The starting design is an antibody Fv, a heavy and a light variable domain, modelled against a helix-turn-helix transcriptional regulator from Caulobacteraceae.

Target sequence: MKEHDKESTPNRLDVALGLRIRQRRKSLGVSQTALADAIGLTFQQIQKYERGFNRVSFSRLVDIAHALDCRVVDLIGDLDDASIPSPLFRQNTAHLRESGAPELLAAYSAAPPALRRVILKLVLEIAKDQQARQSDEDLAGEDERIAS

Starting design: VH: DVQLQESGPSLVKPSQTLSLTCSVTGDSNIHTSWSWIRKFPGNRLEYMGYVNIHEQSKYNPSLKSRISITRDTSKNQYYLDLNSVTTEDTATYYCANMMRYYWGQGTLVTVSA VL: DIVLTQSPATLSVTPGNSVSLSCRASQSVEDDLHWYQQKSHESPRLLIKFASQSASGIPSRFSGSGSGTDFTLSINSVETEDFGMYFCQQDHQRPATFGGGTKLEIK

Co-folded model of the target and the binder:
Amino acid sequence: MKEHDKESTPNRLDVALGLRIRQRRKSLGVSQTALADAIGLTFQQIQKYERGFNRVSFSRLVDIAHALDCRVVDLIGDLDDASIPSPLFRQNTAHLRESGAPELLAAYSAAPPALRRVILKLVLEIAKDQQARQSDEDLAGEDERIAS
Amino acid sequence: DVQLQESGPSLVKPSQTLSLTCSVTGDSNIHTSWSWIRKFPGNRLEYMGYVNIHEQSKYNPSLKSRISITRDTSKNQYYLDLNSVTTEDTATYYCANMMRYYWGQGTLVTVSA
Amino acid sequence: DIVLTQSPATLSVTPGNSVSLSCRASQSVEDDLHWYQQKSHESPRLLIKFASQSASGIPSRFSGSGSGTDFTLSINSVETEDFGMYFCQQDHQRPATFGGGTKLEIK
């Protein structure tokens, strides 16, 4: 009983993705059969994807997105980040918004490997020294706030 | 705009192979399927088949043994071959995109001795 | 194959009057029913998709209704440019099929 019910219950993310596929397809006026034909599936397979009863492989999702004149990211939207903690990728890319950061990375990537190591070592030493100075300033500023 | 242009012979003899080319120009989308449809005298329309993004083809069962639909994605061209034609294959042949509802102008093919 | 039966075969109308064209499917096609117009020496033009959704650029005098097996294309205040052939088409089940057509002509 429980085992059968678990196997028939679709994953909520697959249901949400399926709904977005359906909405995009209907907005373009594309039938399930036409979409299935375009990418080599059956009408029933598309129907199951749209209801979340079958998982959509990444390669299949790319085919679907392209047949529906959009990108995979347009179908996924924010389904992966609204209920999932901010991933390390977002932390690692936040710095790219700083002035000069894209230019720095481009230059670093163009440098020979030996020079990259030197550049990285220099930057890490600067950051380490800056962190030590910031700690000293925080302690000094704490004493001033207590006096005031 | 997307434009579809059918080309090929207008007269074919019985027992020969009817071969047509559909050339697609404009903002073409190679990530879709392309279809052939024909209209008989008397205005009956018949869906013949398609070729998809993976070069897989499916055909109307009434034509399966005689029909081949293929594509050359690099040229954005789509081909219909219909073998062993008879006078009953006289029709206007259209290439079409049934996802975007684009139709070619159609080409009349007459099969007669 | 799903058979689509259109009626009437020919419909004569005076411009300005309204008409309805019928399409009946031999089994349910849900809402996977589309309507085309074809004038002499032209390719088919999509009017209505999914039984009731107007295609881009189609005058509002064209509307569609129905689901399952019985479908109607309505043309309010027919204009002289509307004369020609009208076809229904289903792509619910392979192969896709077309109705036999209704000829709309001037009375």

Residues are numbered sequentially along each chain, with no antibody numbering scheme. Every structure here is computer-generated, and every effect on binding is a prediction from those structures, not a measurement.

The Fv sits across a patch of helices and adjoining loops. Heavy CDR-H2 covers target D37, A38 and I39 and reaches over to target D63, while heavy H31 rests against target H66. From CDR-H3, heavy M99 nestles among target V30, A34, L35, A38 and A67. The light chain takes the stretch from target K26 to T33 and meets the heavy chain at target D37. Each mutant is compared with the best design so far, which I call the reference.

Consider heavy R100G, which is predicted to worsen binding severely. In the reference, this CDR-H3 arginine hydrogen-bonds to the backbone of target A67, near the end of a helix. Glycine has no side chain to make that bond, and the mutant cannot be placed on the target with any confidence. The lost bond and a floppier loop are both plausible causes, though without a trustworthy structure they remain guesses. The arginine stays.

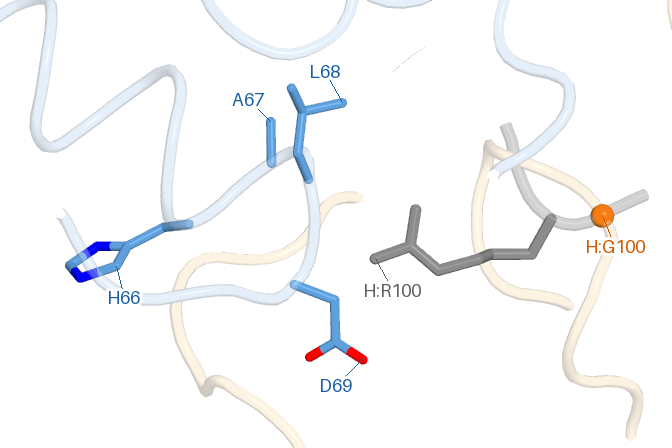
Heavy R100G beside target H66, A67, L68 and D69, with the old side chain in gray, the new residue in orange and the target in blue. Throughout, dashed lines are the polar contacts of just the one model drawn; the description keeps to bonds found in a majority of the models.

The way I see it, light R94M is a loss for predicted binding. The arginine, in CDR-L3, lies against target D37 and forms a salt bridge with it. Methionine is also long, but it is uncharged and finds no lasting contact with the target. A greasy side chain may be a poor neighbour for a carboxylate, although this mutant alone cannot separate the cost of adding methionine from that of removing arginine. The change is dropped.

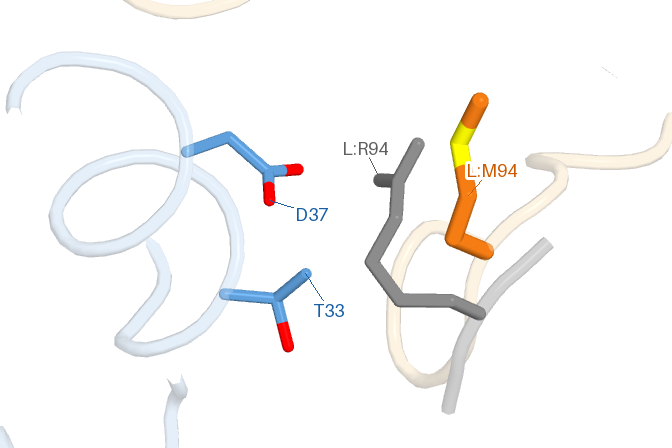
Light R94M, shown with target T33 and D37.

Against the reference, the heavy R100E mutant loses on predicted affinity. Glutamate cannot donate the hydrogen bond that arginine gives to the backbone of target A67, and no reliable bound arrangement emerges. The carbonyl oxygens at a helix end generally suit a positive charge, and target D69 is close by, so I suspect an acid is unwelcome here. The starting design remains the reference.

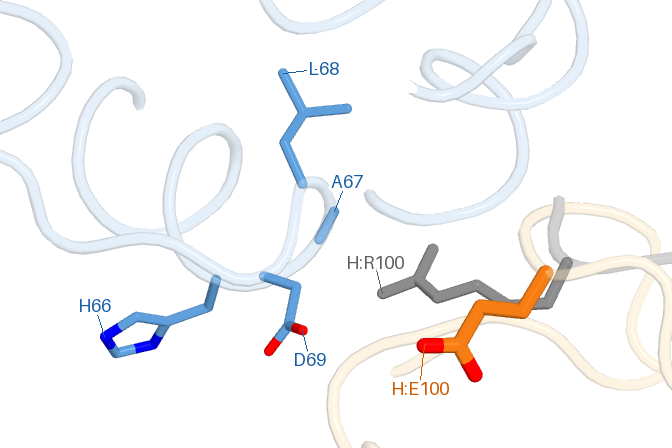
Heavy R100E next to the target stretch from H66 to D69.

Introducing light R94S is expected to leave binding about where it is. The salt bridge and packing with target D37 go away, and the serine hydroxyl hydrogen-bonds to that same aspartate. So the position does not seem to need a positive charge, and a small polar residue serves where methionine does not. A tie does not displace the reference, so arginine is kept.

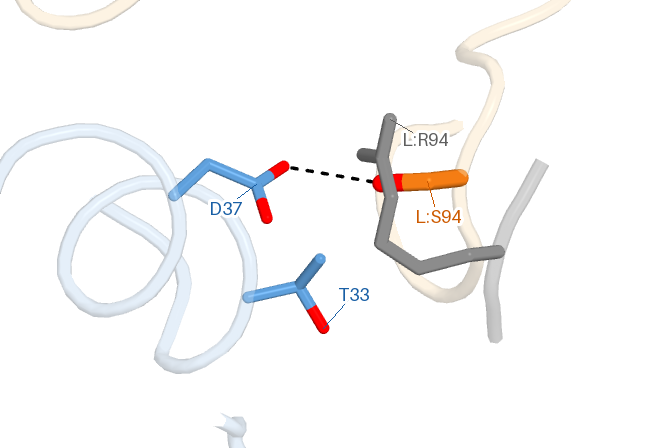
Light R94S alongside target T33 and D37.

The heavy Y50G change seems to do next to nothing to computed binding. This CDR-H2 tyrosine leans on target D37 and hydrogen-bonds to it, and glycine keeps neither interaction. Meanwhile, heavy K58 picks up a salt bridge with target D37. The lysine may be making up for the missing ring, a reminder to look at the neighbours whenever a large side chain is removed. The change is not carried forward.

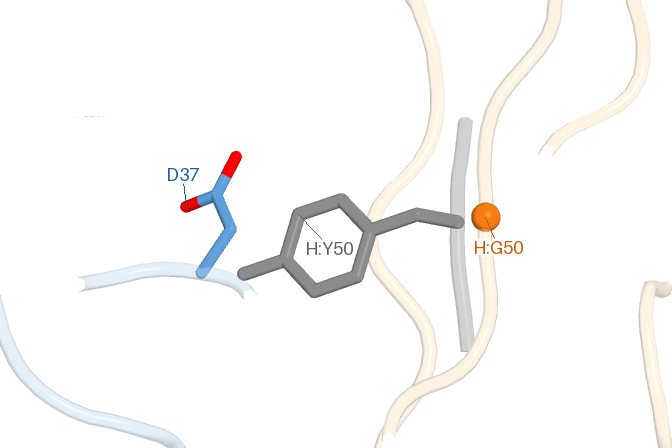
Heavy Y50G and target D37.

Consider heavy I53M, which is predicted to improve binding. The isoleucine, in CDR-H2, makes a backbone-to-backbone hydrogen bond with target A38 and touches target I39 and D63. Methionine preserves all of this and adds packing against target A38 and A67. Its longer, unbranched side chain probably reaches further into the nonpolar surface between the two helices, where small alanines leave room. This mutant becomes the reference.

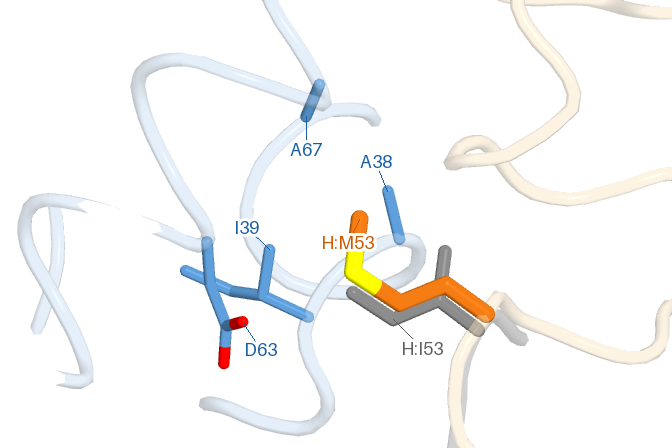
Heavy I53M among target A38, I39, D63 and A67.

As I read it, heavy R100D is a large loss for modelled binding. The hydrogen-bond donor for the backbone of target A67 is gone, and the Fv again has no convincing placement. Aspartate is short as well as negative. Since neutral glycine also fares badly, repulsion cannot be the whole story, and the simplest inference is that arginine's reach and hydrogen bonding matter in themselves. The reference is unchanged.

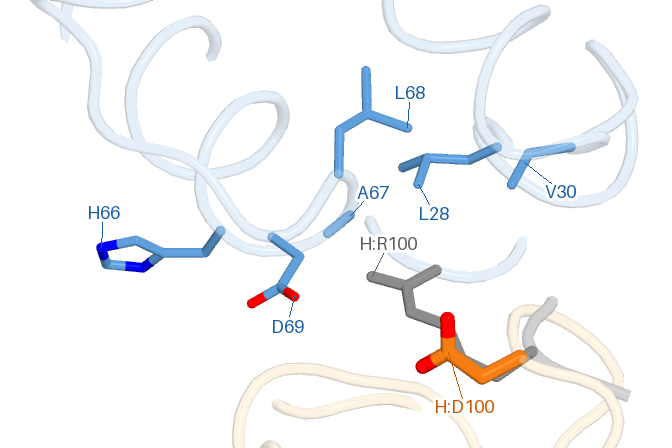
Heavy R100D laid onto the earlier design's pose, near target L28, V30 and H66 to D69.

Set against the reference, the light D32E mutant ties on predicted affinity. The aspartate, in CDR-L1, only grazes target S31. Glutamate carries the same charge one carbon further out and brushes target Q32 as well, but makes no firm interaction with either. The extra length apparently has nothing to hold on to, and the aspartate stays.

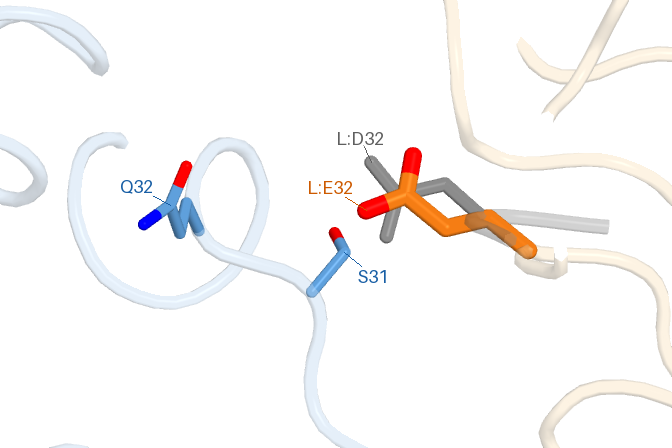
Light D32E beside target S31 and Q32.

Introducing heavy S33D together with heavy Y50S is expected to lower binding sharply. At heavy position 33, in CDR-H1, aspartate still touches target A38 as serine does, but it brings a negative charge close to target D37. Serine at heavy position 50 gives up the tyrosine's hold on target D37. Heavy K58 comes to rest against that aspartate, and heavy M53 loses its backbone hydrogen bond with target A38. Charge repulsion is my main suspect, since the tyrosine could be traded for glycine at little cost, but neither change is tested alone. Both are discarded.

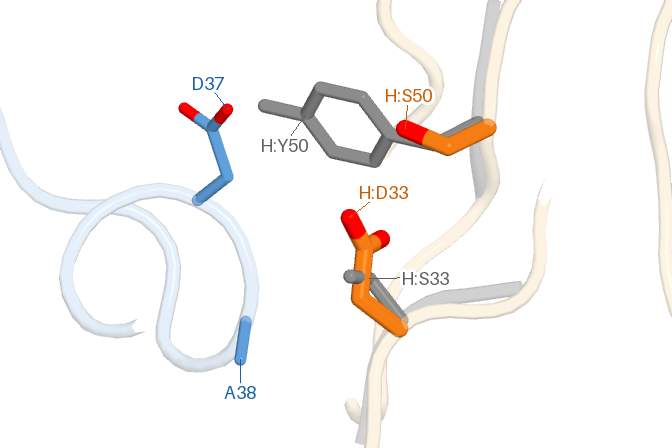
Heavy S33D and heavy Y50S with target D37 and A38.

The pairing of heavy N52Y and light D31G seems to hurt predicted binding badly. Heavy N52, in CDR-H2, hydrogen-bonds to the backbone of target D37 and sits against target A38. Light D31, in CDR-L1, pairs with target K26 in the starting design but has no consistent contact in the current reference. The mutant yields no dependable complex to inspect. A bulky tyrosine may not fit where asparagine tucks against the backbone, though the glycine could also unsettle its own loop. Neither change is kept.

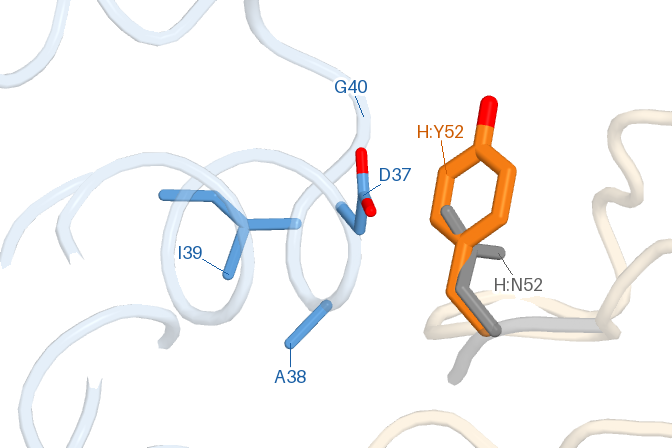
Heavy N52Y by target D37, A38, I39 and G40.

Consider light F50H, which improves modelled binding. The phenylalanine, in CDR-L2, lies along the target loop of G29, V30 and S31. Histidine keeps only the contact with target G29 and adds a hydrogen bond to target K26. A smaller, polar ring may suit this loop and the neighbouring lysine better than a purely hydrophobic one, even though it covers less surface. Light H50 joins heavy M53 in the reference.

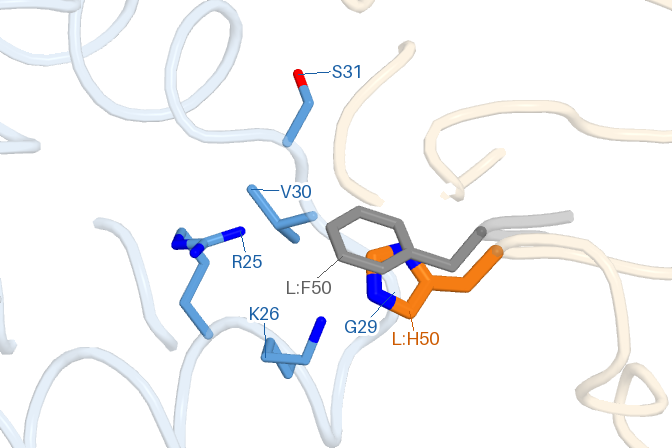
Light F50H with target R25, K26, G29, V30 and S31.

To my eye, light D91R is a major loss for predicted binding. The aspartate, in CDR-L3, holds target S31 through both side-chain and backbone hydrogen bonds. With arginine, these give way to a backbone bond to target T33. The disturbance also spreads: heavy M53 comes off target A67, light H50 loses its bond to target K26, and light R94 no longer lies against target D37. This suggests that the long, oppositely charged side chain nudges the whole Fv out of position. The aspartate is retained.

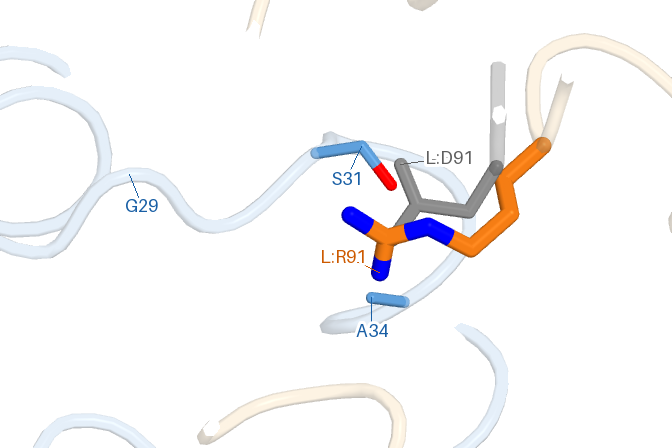
Light D91R near target G29, S31 and A34.

Against the reference, the mutant combining heavy H31R and light D31E wins on predicted affinity. In CDR-H1, histidine simply rests on target H66, whereas arginine keeps that contact and adds a hydrogen bond. Next door, heavy T32 now touches target A67. Light D31 forms a salt bridge with target K26 in this reference, and glutamate preserves it, although light H50 loses its own bond to that lysine. The new heavy-chain contacts are a tempting explanation, but the changes arrive together and neither can claim the gain alone. Both are carried forward.

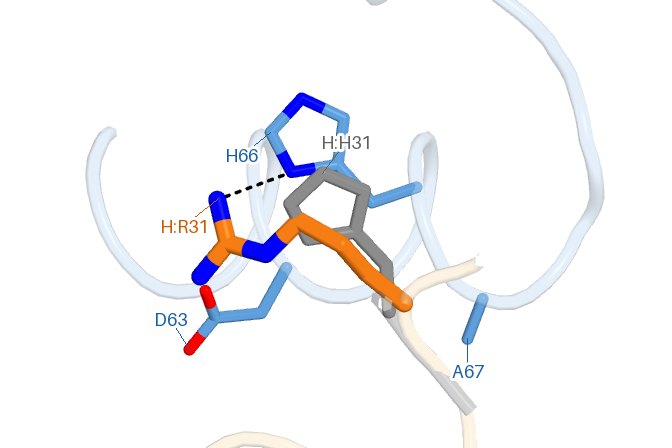
Heavy H31R alongside target D63, H66 and A67.

Introducing light H50F, a return to the original residue, is expected to lower binding. Histidine here touches just target G29, while phenylalanine spreads over target K26, G29, V30 and S31. Elsewhere, heavy M99 gains contact with target L35, and heavy M53 loses its packing against target A38. Histidine comes out ahead even without its hydrogen bond to target K26, so that bond is unlikely to be its whole advantage. Its size or polarity may let the rest of the interface settle better. It stays in the reference.

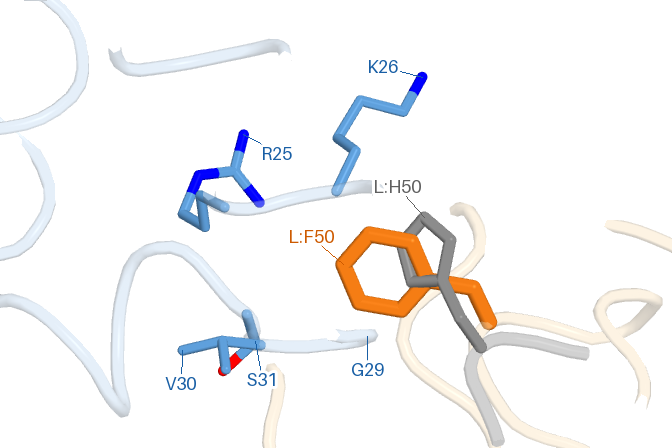
Light H50F beside target R25, K26 and the loop from G29 to S31.

Combining light H50F with light R94T seems to hurt computed binding. Phenylalanine again broadens the contact from target G29 to include K26, V30 and S31, and heavy M53 again loses its packing on target A38. Threonine replaces arginine's salt bridge and packing at target D37 with a hydrogen bond, much as serine does. Since the phenylalanine is a setback by itself, there is no need to blame the threonine. The pair is left behind.

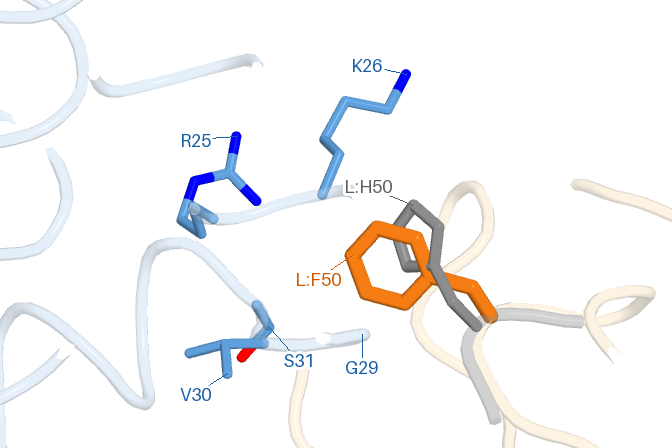
The light H50F change of the double mutant, with target R25, K26, G29, V30 and S31.

Consider light R94G, which is predicted to leave binding more or less alone. Glycine gives up both the salt bridge and the packing with target D37, and merely skims target T33. A salt bridge that looks important in a structure can evidently be dispensable. In hindsight, the methionine result probably reflects something unfavorable about methionine itself, though the contacts do not show what. The reference keeps its arginine.

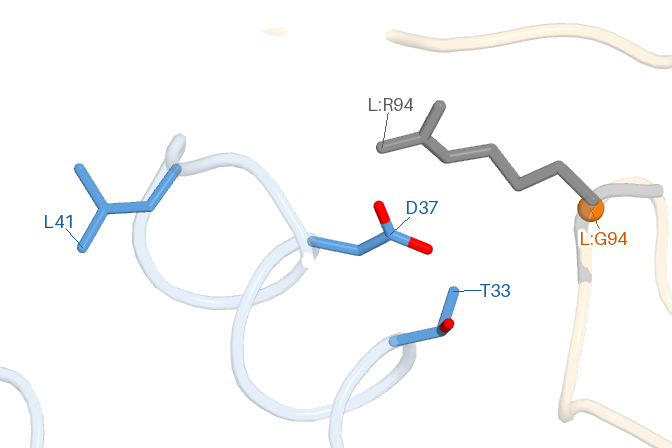
Light R94G with target T33, D37 and L41.

The way I see it, light Q53E is a loss for predicted binding. The glutamine, in CDR-L2, hydrogen-bonds to the backbone of target K26, while glutamate makes only glancing contact with target K26 and S27. Heavy M53 also loses its packing against target A38. Glutamine and glutamate have nearly the same shape, but only the amide can donate a hydrogen bond to a backbone carbonyl, which likely accounts for the difference. The glutamine stays.

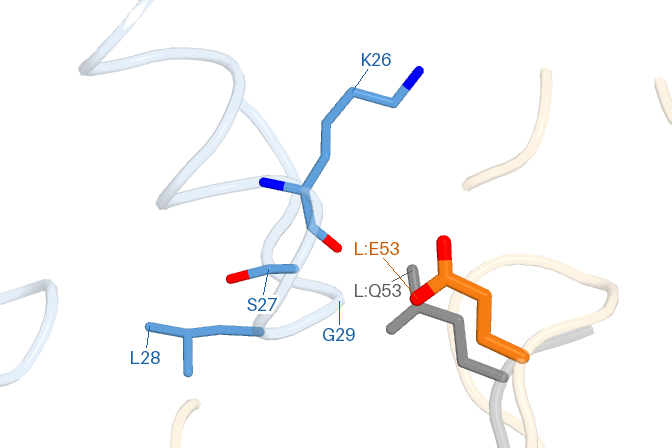
Light Q53E next to target K26, S27, L28 and G29.

The best design overall carries heavy H31R, heavy I53M, light D31E and light F50H. It is predicted to bind far better than the starting design, and its interface is modelled with confidence.

Final design: VH: DVQLQESGPSLVKPSQTLSLTCSVTGDSNIRTSWSWIRKFPGNRLEYMGYVNMHEQSKYNPSLKSRISITRDTSKNQYYLDLNSVTTEDTATYYCANMMRYYWGQGTLVTVSA VL: DIVLTQSPATLSVTPGNSVSLSCRASQSVEEDLHWYQQKSHESPRLLIKHASQSASGIPSRFSGSGSGTDFTLSINSVETEDFGMYFCQQDHQRPATFGGGTKLEIK

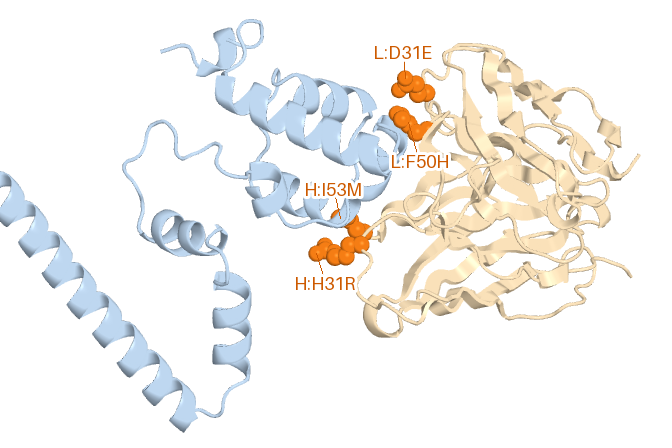
The whole final complex, with the target in pale blue, the binder in pale orange and the side chains that differ from the start as orange spheres.

So what does this target want from a binder? The predictions favor a nonpolar centre surrounded by hydrogen bonds, many of them to the target's backbone. In the centre, methionine at heavy 53 suits the surface around target A38, I39 and A67 better than isoleucine, and it works beside heavy M99, which is never varied. Heavy 100 calls for arginine, reaching the backbone of target H66 and A67. Light 91 favors aspartate against target S31, and light 53 favors glutamine as a donor to the backbone of target K26. At light 50, histidine beats phenylalanine over target G29.

Other preferences rest only on paired changes. The predictions favor arginine at heavy 31, by target H66, together with glutamate at light 31, by target K26. They also support keeping the small, neutral heavy S33 and N52 next to target D37 and A38. There is more freedom at light 32, which accepts glutamate, at heavy 50, which accepts glycine, and at light 94, which accepts serine or glycine but not methionine.

The predictions argue against glycine or an acid at heavy 100, an acid at light 53 and arginine at light 91. Less certainly, they warn against bringing a negative charge up to target D37 from heavy 33, or crowding the target's backbone with a large ring at heavy 52.